Client: The target is the SseB protein N-terminal domain-containing protein from Microterricola.

Target sequence: MSAARPATALERAIARAQQGSISPVTLLWTLSASEIVLLGMEKPPAGALPSSPFLLEDGAKTLLALFTHEDRAQPFLEANPATAPVSGMTVLTRLPDGLGIIVNPGSRLGCEIPAASISEFVEELLSTVIEGSDHAARADAHAVGLRPRIASPCTAQLV

Starting minibinder sequence: MSEKYNLKEILEEVSKILEEKGINPKEVSVEDILEIIFQLLGKEDAIEIILKADGLSKEDIEDILEIDKE

Consultant: All the structures and binding effects we discuss come from computation rather than measurement.

Client: The first trial is p.Phe38Trp, in the binder's helix 2, where Phe38 rests against target Ser32, Ala33 and Met89. Is the variant predicted to bind more strongly or more weakly than the template, our best design so far?

Consultant: More weakly, so the starting design remains the template. Trp38 keeps target Ser32 and Ala33 but loses Met89, suggesting that the larger ring fits this patch less well.

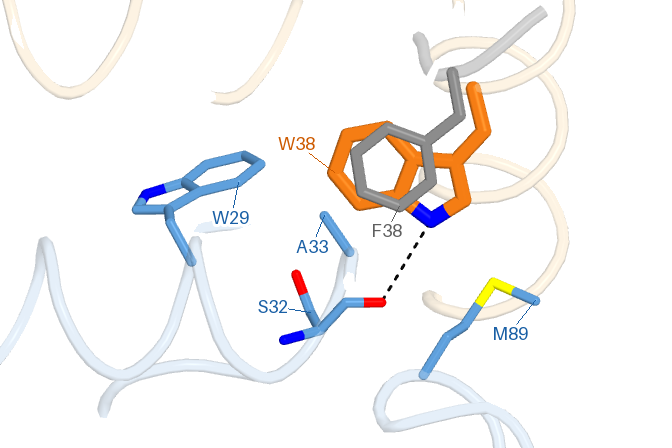
p.Phe38Trp, with the old side chain gray, the new one orange, and target Trp29, Ser32, Ala33 and Met89 blue. Throughout, dashed lines are the polar contacts of just the one model drawn; the text counts only contacts that most of the models share.

Client: In helix 1, binder Ser15 grazes target Val129, Gly132 and Ser133, and binder Leu18 grazes that same valine. Is p.Ser15His with p.Leu18Phe better, worse or the same for binding?

Consultant: About the same in the predictions, so neither is kept. His15 hydrogen-bonds to the backbone of target Val129, while binder Phe18 and Leu11 settle against that residue. Extra contacts need not bring a gain.

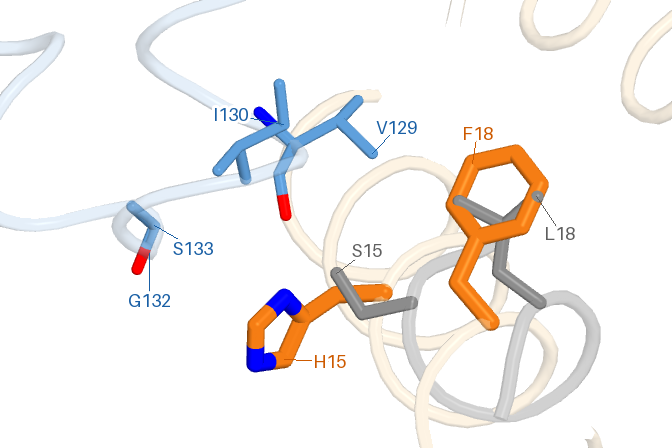
p.Ser15His and p.Leu18Phe beside target Val129, Gly132 and Ser133.

Client: In helix 2, binder Val30 touches target Thr93, Val122 and Leu126, and binder Leu34 touches target Trp29, Met89 and Leu125. Tighter or looser after p.Val30Met with p.Leu34Phe?

Consultant: Looser, as modelled. Both new side chains reach target Phe121, but binder Glu31 loses target Met89 and binder Leu51 loses target Ile22. The added bulk may shift the binder, though neither replacement can be blamed individually.

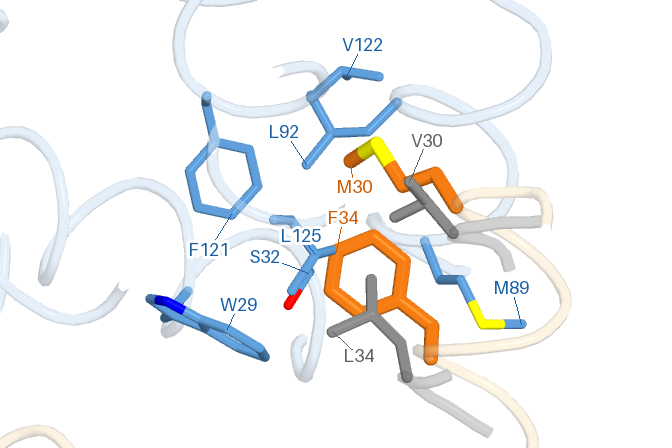
p.Val30Met and p.Leu34Phe among target Trp29, Met89, Phe121, Val122 and Leu125.

Client: Binder Lys26, in a loop, lies against target Ile130, while binder Ala46 in helix 3 has no consistent partner. Is binding worse or better with p.Lys26Arg and p.Ala46Leu?

Consultant: Better by prediction, and this becomes the template. Arg26 makes no lasting contact here, but Leu46 reaches target Trp29. Binder Leu11, Val14 and Ser15 also gain target Leu125, Val129 and Gly132, respectively. Covering the tryptophan ring with leucine is a plausible reason, although the two replacements are not separated.

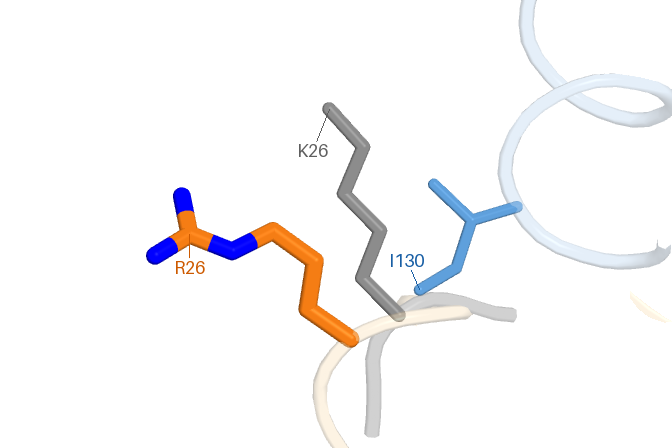
p.Lys26Arg with target Ile130.

Client: Next, p.Phe38Leu changes the ring lying on target Ser32, Ala33 and Met89, and p.Leu51Val changes a helix 3 contact with target Ile22. Is this a stronger binder than the template, or a weaker one?

Consultant: A far weaker one, the predictions say. No reliable bound arrangement emerges, so the new contacts are unknown. Shrinking two hydrophobic side chains at once may remove too much packing.

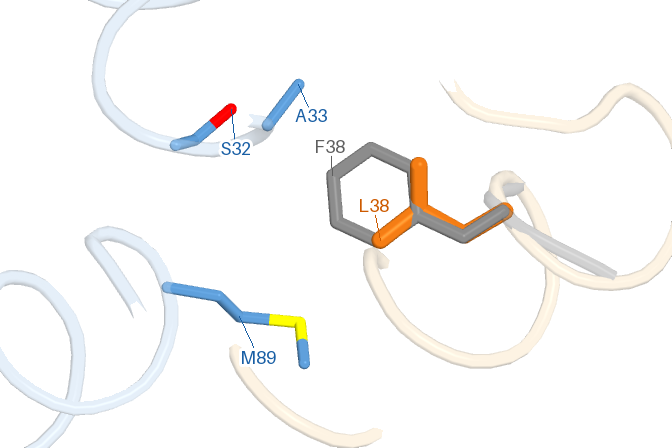
p.Phe38Leu with target Ser32, Ala33 and Met89.

Client: Binder Lys43 in helix 3 touches target Ala33 and forms a salt bridge with target Glu35. Is p.Lys43Tyr better, worse or the same?

Consultant: Predicted binding is worse. Tyr43 still meets target Ala33, but the salt bridge disappears and binder Ile47 loses target Thr30. A neutral ring probably cannot make up for the charge pairing.

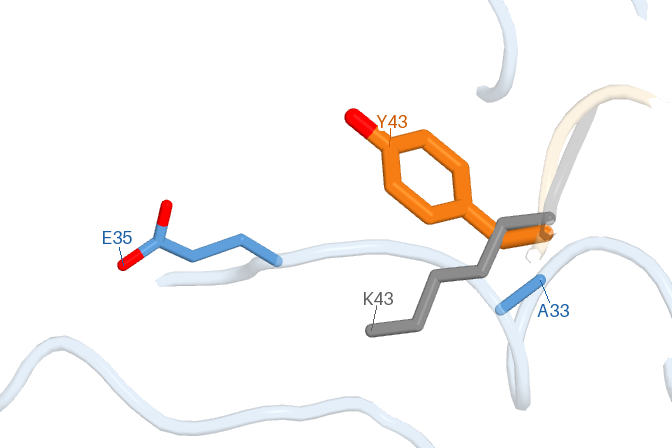
p.Lys43Tyr near target Ala33 and Glu35.

Client: Binder Asp54 in helix 3 sits against target Ser23 and Thr26, hydrogen-bonding to both and to the serine's backbone. Tighter or looser after p.Asp54Glu?

Consultant: Neither, really, in the models, so the template stands. Glu54 preserves those bonds and also touches target Ile22. This polar site seems to accept a carboxylate at either length.

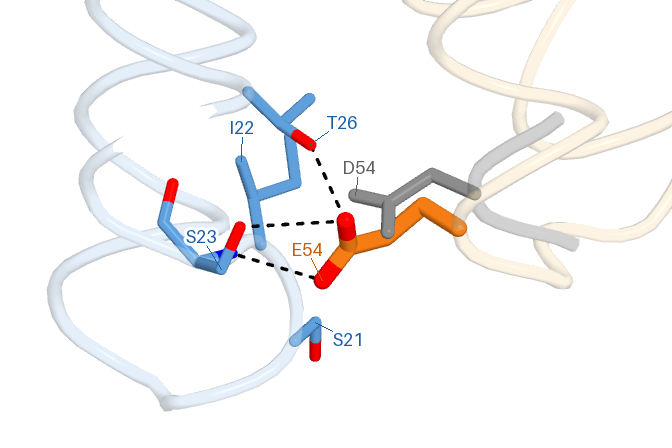
p.Asp54Glu beside target Ile22, Ser23 and Thr26.

Client: In the template's helix 1, Ser15 now hydrogen-bonds to the backbone of target Val129 and Ser133 and touches target Gly132 and Ser133. Binder Glu19 only brushes target Ala136. Is binding worse or better with p.Ser15Asp and p.Glu19Lys?

Consultant: It is computed to be worse. Asp15 retains only its packing against target Ser133, which Lys19 hardly reaches. Aspartate normally cannot donate a hydrogen bond as serine and histidine can, which may explain the lost bonds, though the lysine could contribute.

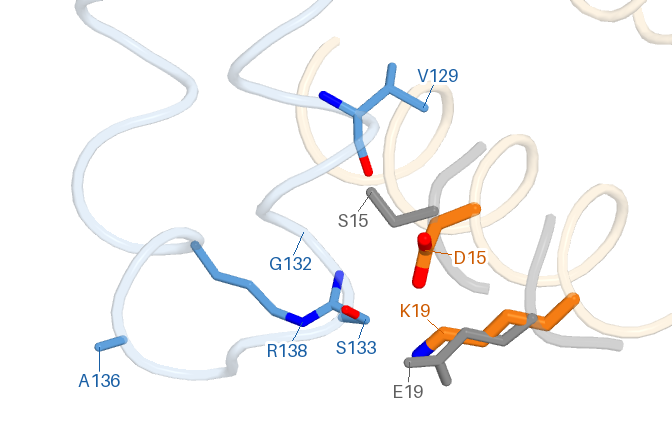
p.Ser15Asp and p.Glu19Lys with target Val129, Gly132, Ser133 and Ala136.

Client: Now p.Phe38Ser, at the patch of target Ser32, Ala33 and Met89, comes with p.Asp54Glu, at the bonds to target Ser23 and Thr26. Which describes this variant, stronger or weaker?

Consultant: Weaker, by prediction. Glu54 holds its bonds, but Ser38 merely skims target Met89, and binder Glu31 and Leu51 lose target Met89 and Ile22, respectively. Since p.Asp54Glu alone changes little, losing the phenyl ring is the likely cause.

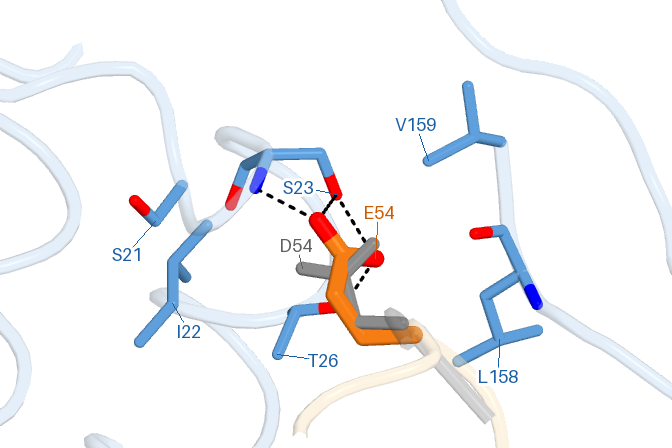
p.Asp54Glu with target Ser21, Ile22, Ser23 and Thr26.

Client: Binder Glu31 in helix 2 touches target Met89 and Thr93 and forms a salt bridge with target Arg94. Binder Leu34 meets target Trp29, Met89 and Leu125. Is p.Glu31Tyr with p.Leu34Asn better, worse or the same?

Consultant: Far worse for modelled binding. Tyr31 finds no stable partner, and Asn34 keeps only target Met89. Binder Ile33 and Phe38 lose contacts too. Breaking a salt bridge and putting a polar amide into a hydrophobic patch could both be costly.

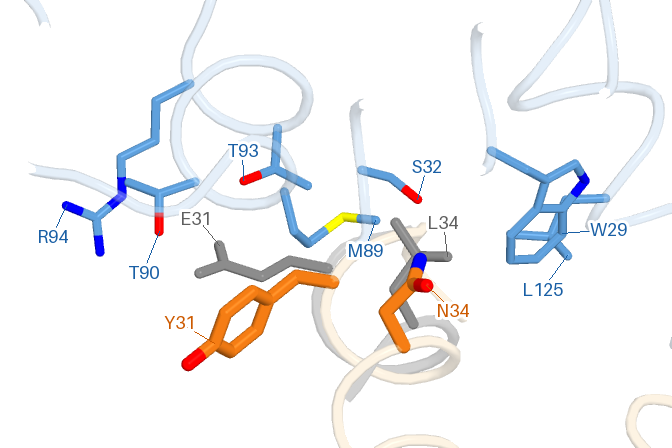
p.Glu31Tyr and p.Leu34Asn among target Trp29, Met89, Thr93, Arg94 and Leu125.

Client: Binder Ile33 in helix 2 nestles against target Leu125, Leu126 and Val129, while binder Leu65 in helix 4 scarcely reaches target Ala9 and Arg12. Tighter or looser after p.Ile33Gly with p.Leu65Phe?

Consultant: Much looser is the prediction, with a complex too uncertain to give contacts. Glycine removes the hydrophobic side chain and tends to destabilize helices, making it a natural suspect, but an effect of Phe65 cannot be excluded.

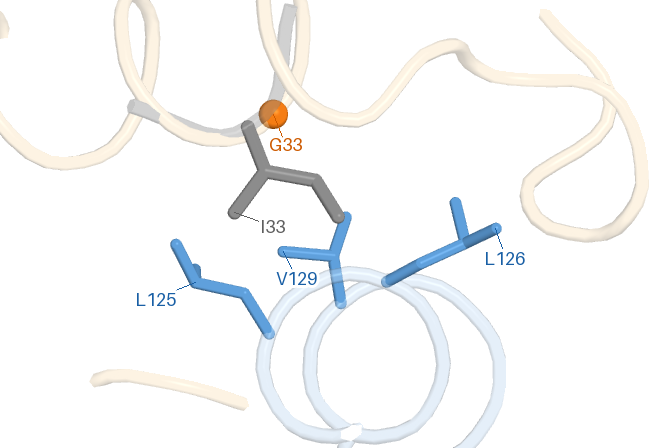
p.Ile33Gly with target Leu125, Leu126 and Val129.

Client: Binder Ile50 in helix 3 leans on target Thr26 and Trp29. Is binding worse or better with p.Ile50Glu?

Consultant: Worse, as computed. Glu50 keeps both neighbors and adds a backbone hydrogen bond with target Thr26, which binder Leu51 now touches too. Binder Glu31 loses target Met89. Partly burying a charge beside the tryptophan probably costs more than the new bond returns.

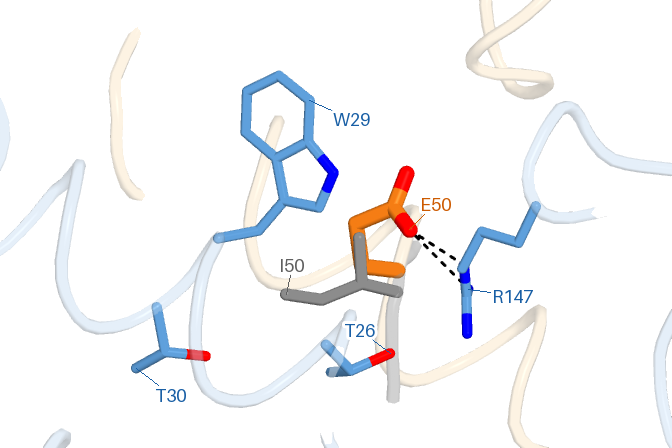
p.Ile50Glu near target Thr26, Trp29 and Thr30.

Client: At that same contact with target Thr26 and Trp29, does p.Ile50Val make a stronger binder than the template, or a weaker one?

Consultant: A stronger one in the predictions, and it becomes the template. Val50 touches the same residues, while binder Glu31 again loses target Met89, so the contacts do not explain the gain. Perhaps a smaller side chain that stays nonpolar fits more comfortably.

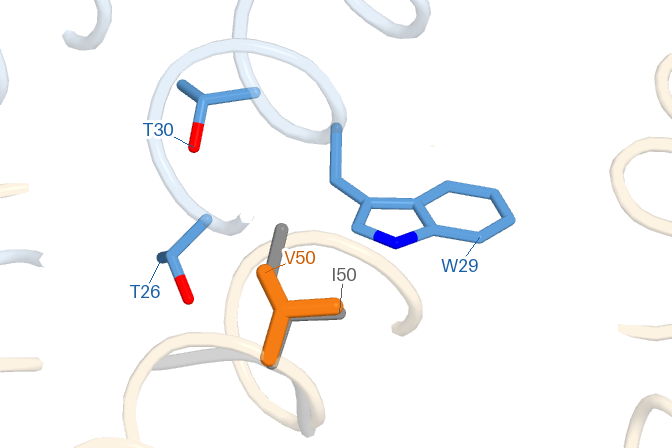
p.Ile50Val with target Thr26, Trp29 and Thr30, the old binder overlaid on the new pose.

Client: Binder Glu19 now brushes target Ser133, and binder Leu56, in a loop, rests on target Ile22. Is p.Glu19Lys with p.Leu56Thr better, worse or the same?

Consultant: Expected binding is worse. Lys19 has no regular partner, and Thr56 only grazes target Ser21 and Ile22. Lost hydrophobic cover is a reasonable explanation, but p.Glu19Lys appears in another unfavorable pair and may share the blame.

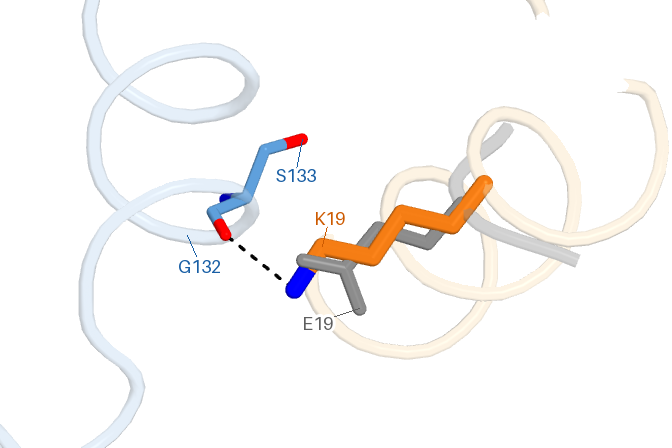
p.Glu19Lys with target Gly132 and Ser133, the old binder overlaid on the new pose.

Client: Binder Ile64 in helix 4 touches target Ala9, Arg12 and Arg16, and its backbone hydrogen-bonds to that Arg12. Tighter or looser after p.Ile64Val?

Consultant: Neither, as predicted, so isoleucine stays. Val64 loses target Arg16 but keeps the rest, and binder Asp54 gains target Ile22. The extra carbon appears dispensable, and the backbone bond does not require it.

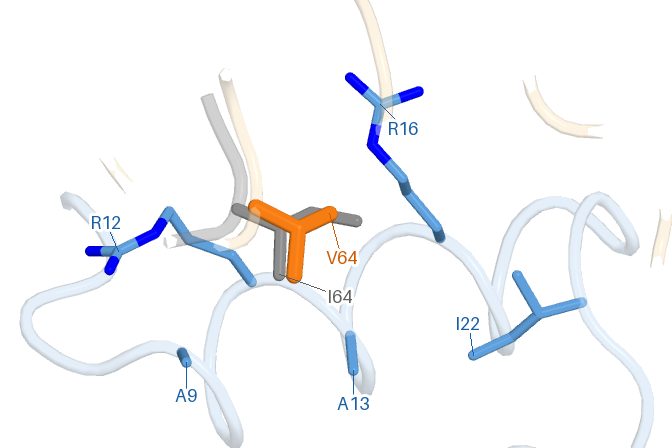
p.Ile64Val beside target Ala9, Arg12 and Arg16.

Client: Binder Gln39 in helix 2 makes no sustained contact with the target. Is binding worse or better with p.Gln39Asp?

Consultant: Neither; modelled binding is essentially unchanged, and the template stays. Asp39 is similarly unengaged, which probably explains why the added charge matters little.

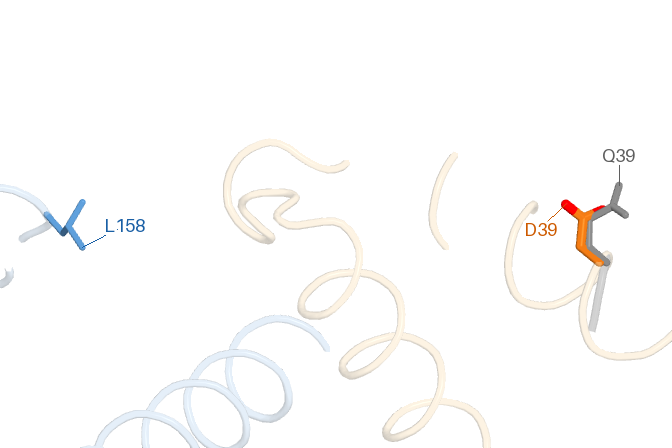
p.Gln39Asp with target Leu158.

Client: Binder Ser15 hydrogen-bonds to the backbone of target Val129 and touches target Gly132 and Ser133. Binder Ser29, in a loop, skims target Leu126. Is the variant with p.Ser15Asp and p.Ser29Ala stronger or weaker?

Consultant: Predicted to be weaker. Asp15 keeps the packing but loses the bond, and Ala29 has no firm contact. Binder Val14 and Pro25 also lose target Val129 and Ile130, respectively. Both pairs containing Asp15 fare worse, which suggests the hydrogen bond matters without proving it.

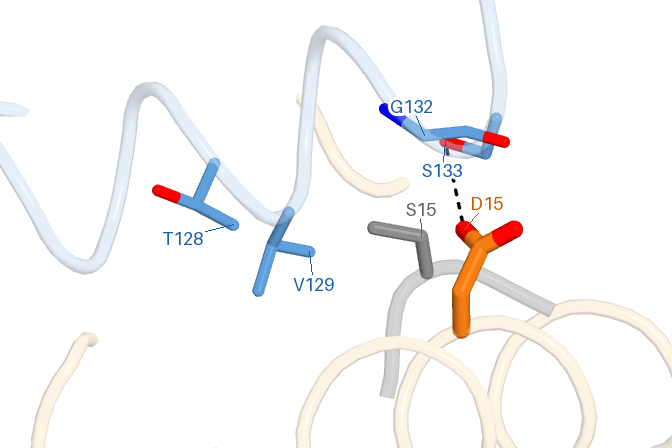
p.Ser15Asp near target Thr128, Val129, Gly132 and Ser133.

Client: Returning to binder Ile33, against target Leu125, Leu126 and Val129, is p.Ile33Val better, worse or the same?

Consultant: About the same for computed binding, so it is not adopted. Val33 gives up target Leu126 but holds Leu125 and Val129. A smaller branched side chain apparently preserves enough hydrophobic packing, which glycine cannot supply.

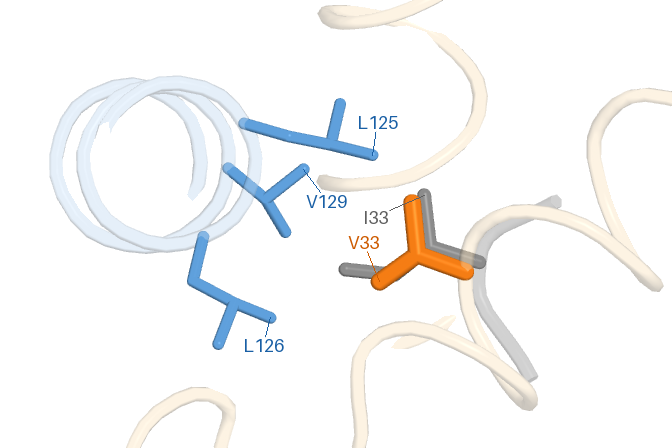
p.Ile33Val with target Leu125, Leu126 and Val129.

Client: Which design comes out best overall?

Consultant: The one carrying p.Lys26Arg, p.Ala46Leu and p.Ile50Val. It is predicted to bind far better than the start, with a confidently modelled interface in which Arg26 does lie against target Ile130.

Its sequence is: MSEKYNLKEILEEVSKILEEKGINPREVSVEDILEIIFQLLGKEDLIEIVLKADGLSKEDIEDILEIDKE

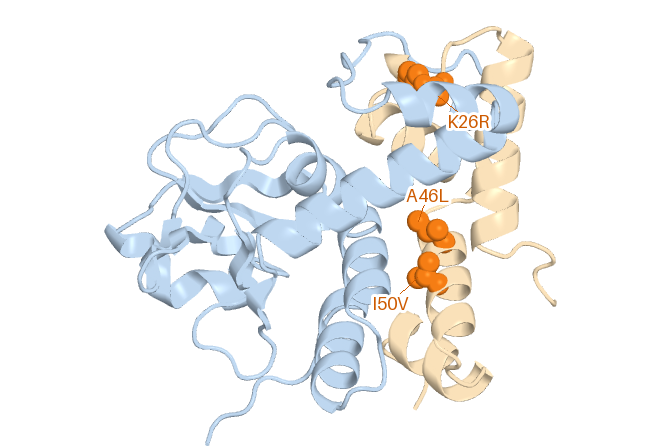
The whole final complex, with the target pale blue, the binder pale orange and the side chains that differ from the start as orange spheres.

Client: So what does this target want from a binder?

Consultant: The predictions favor a hydrophobic center of well-sized side chains. On helix 2, that means binder Leu34 against target Trp29, Met89 and Leu125, binder Phe38 against target Ser32, Ala33 and Met89, and isoleucine or valine at binder position 33. On helix 3, the favored design covers target Trp29 with its Leu46 and compact Val50, while binder Leu51 and the loop's Leu56 cover target Ile22.

Around that center, they favor keeping polar partners matched: binder Lys43 with target Glu35, binder Glu31 with target Arg94, either acidic residue at binder position 54 for target Ser23 and Thr26, and a hydrogen-bond donor at binder position 15 for the backbone of target Val129.

They argue against tryptophan at binder position 38, tyrosine at 43 and a negative charge at 50. With less certainty, because the replacements come in pairs, they also discourage shrinking binder Phe38, enlarging positions 30 and 34 together, putting polar residues at 34 or 56, and using glycine at 33 or aspartate at 15.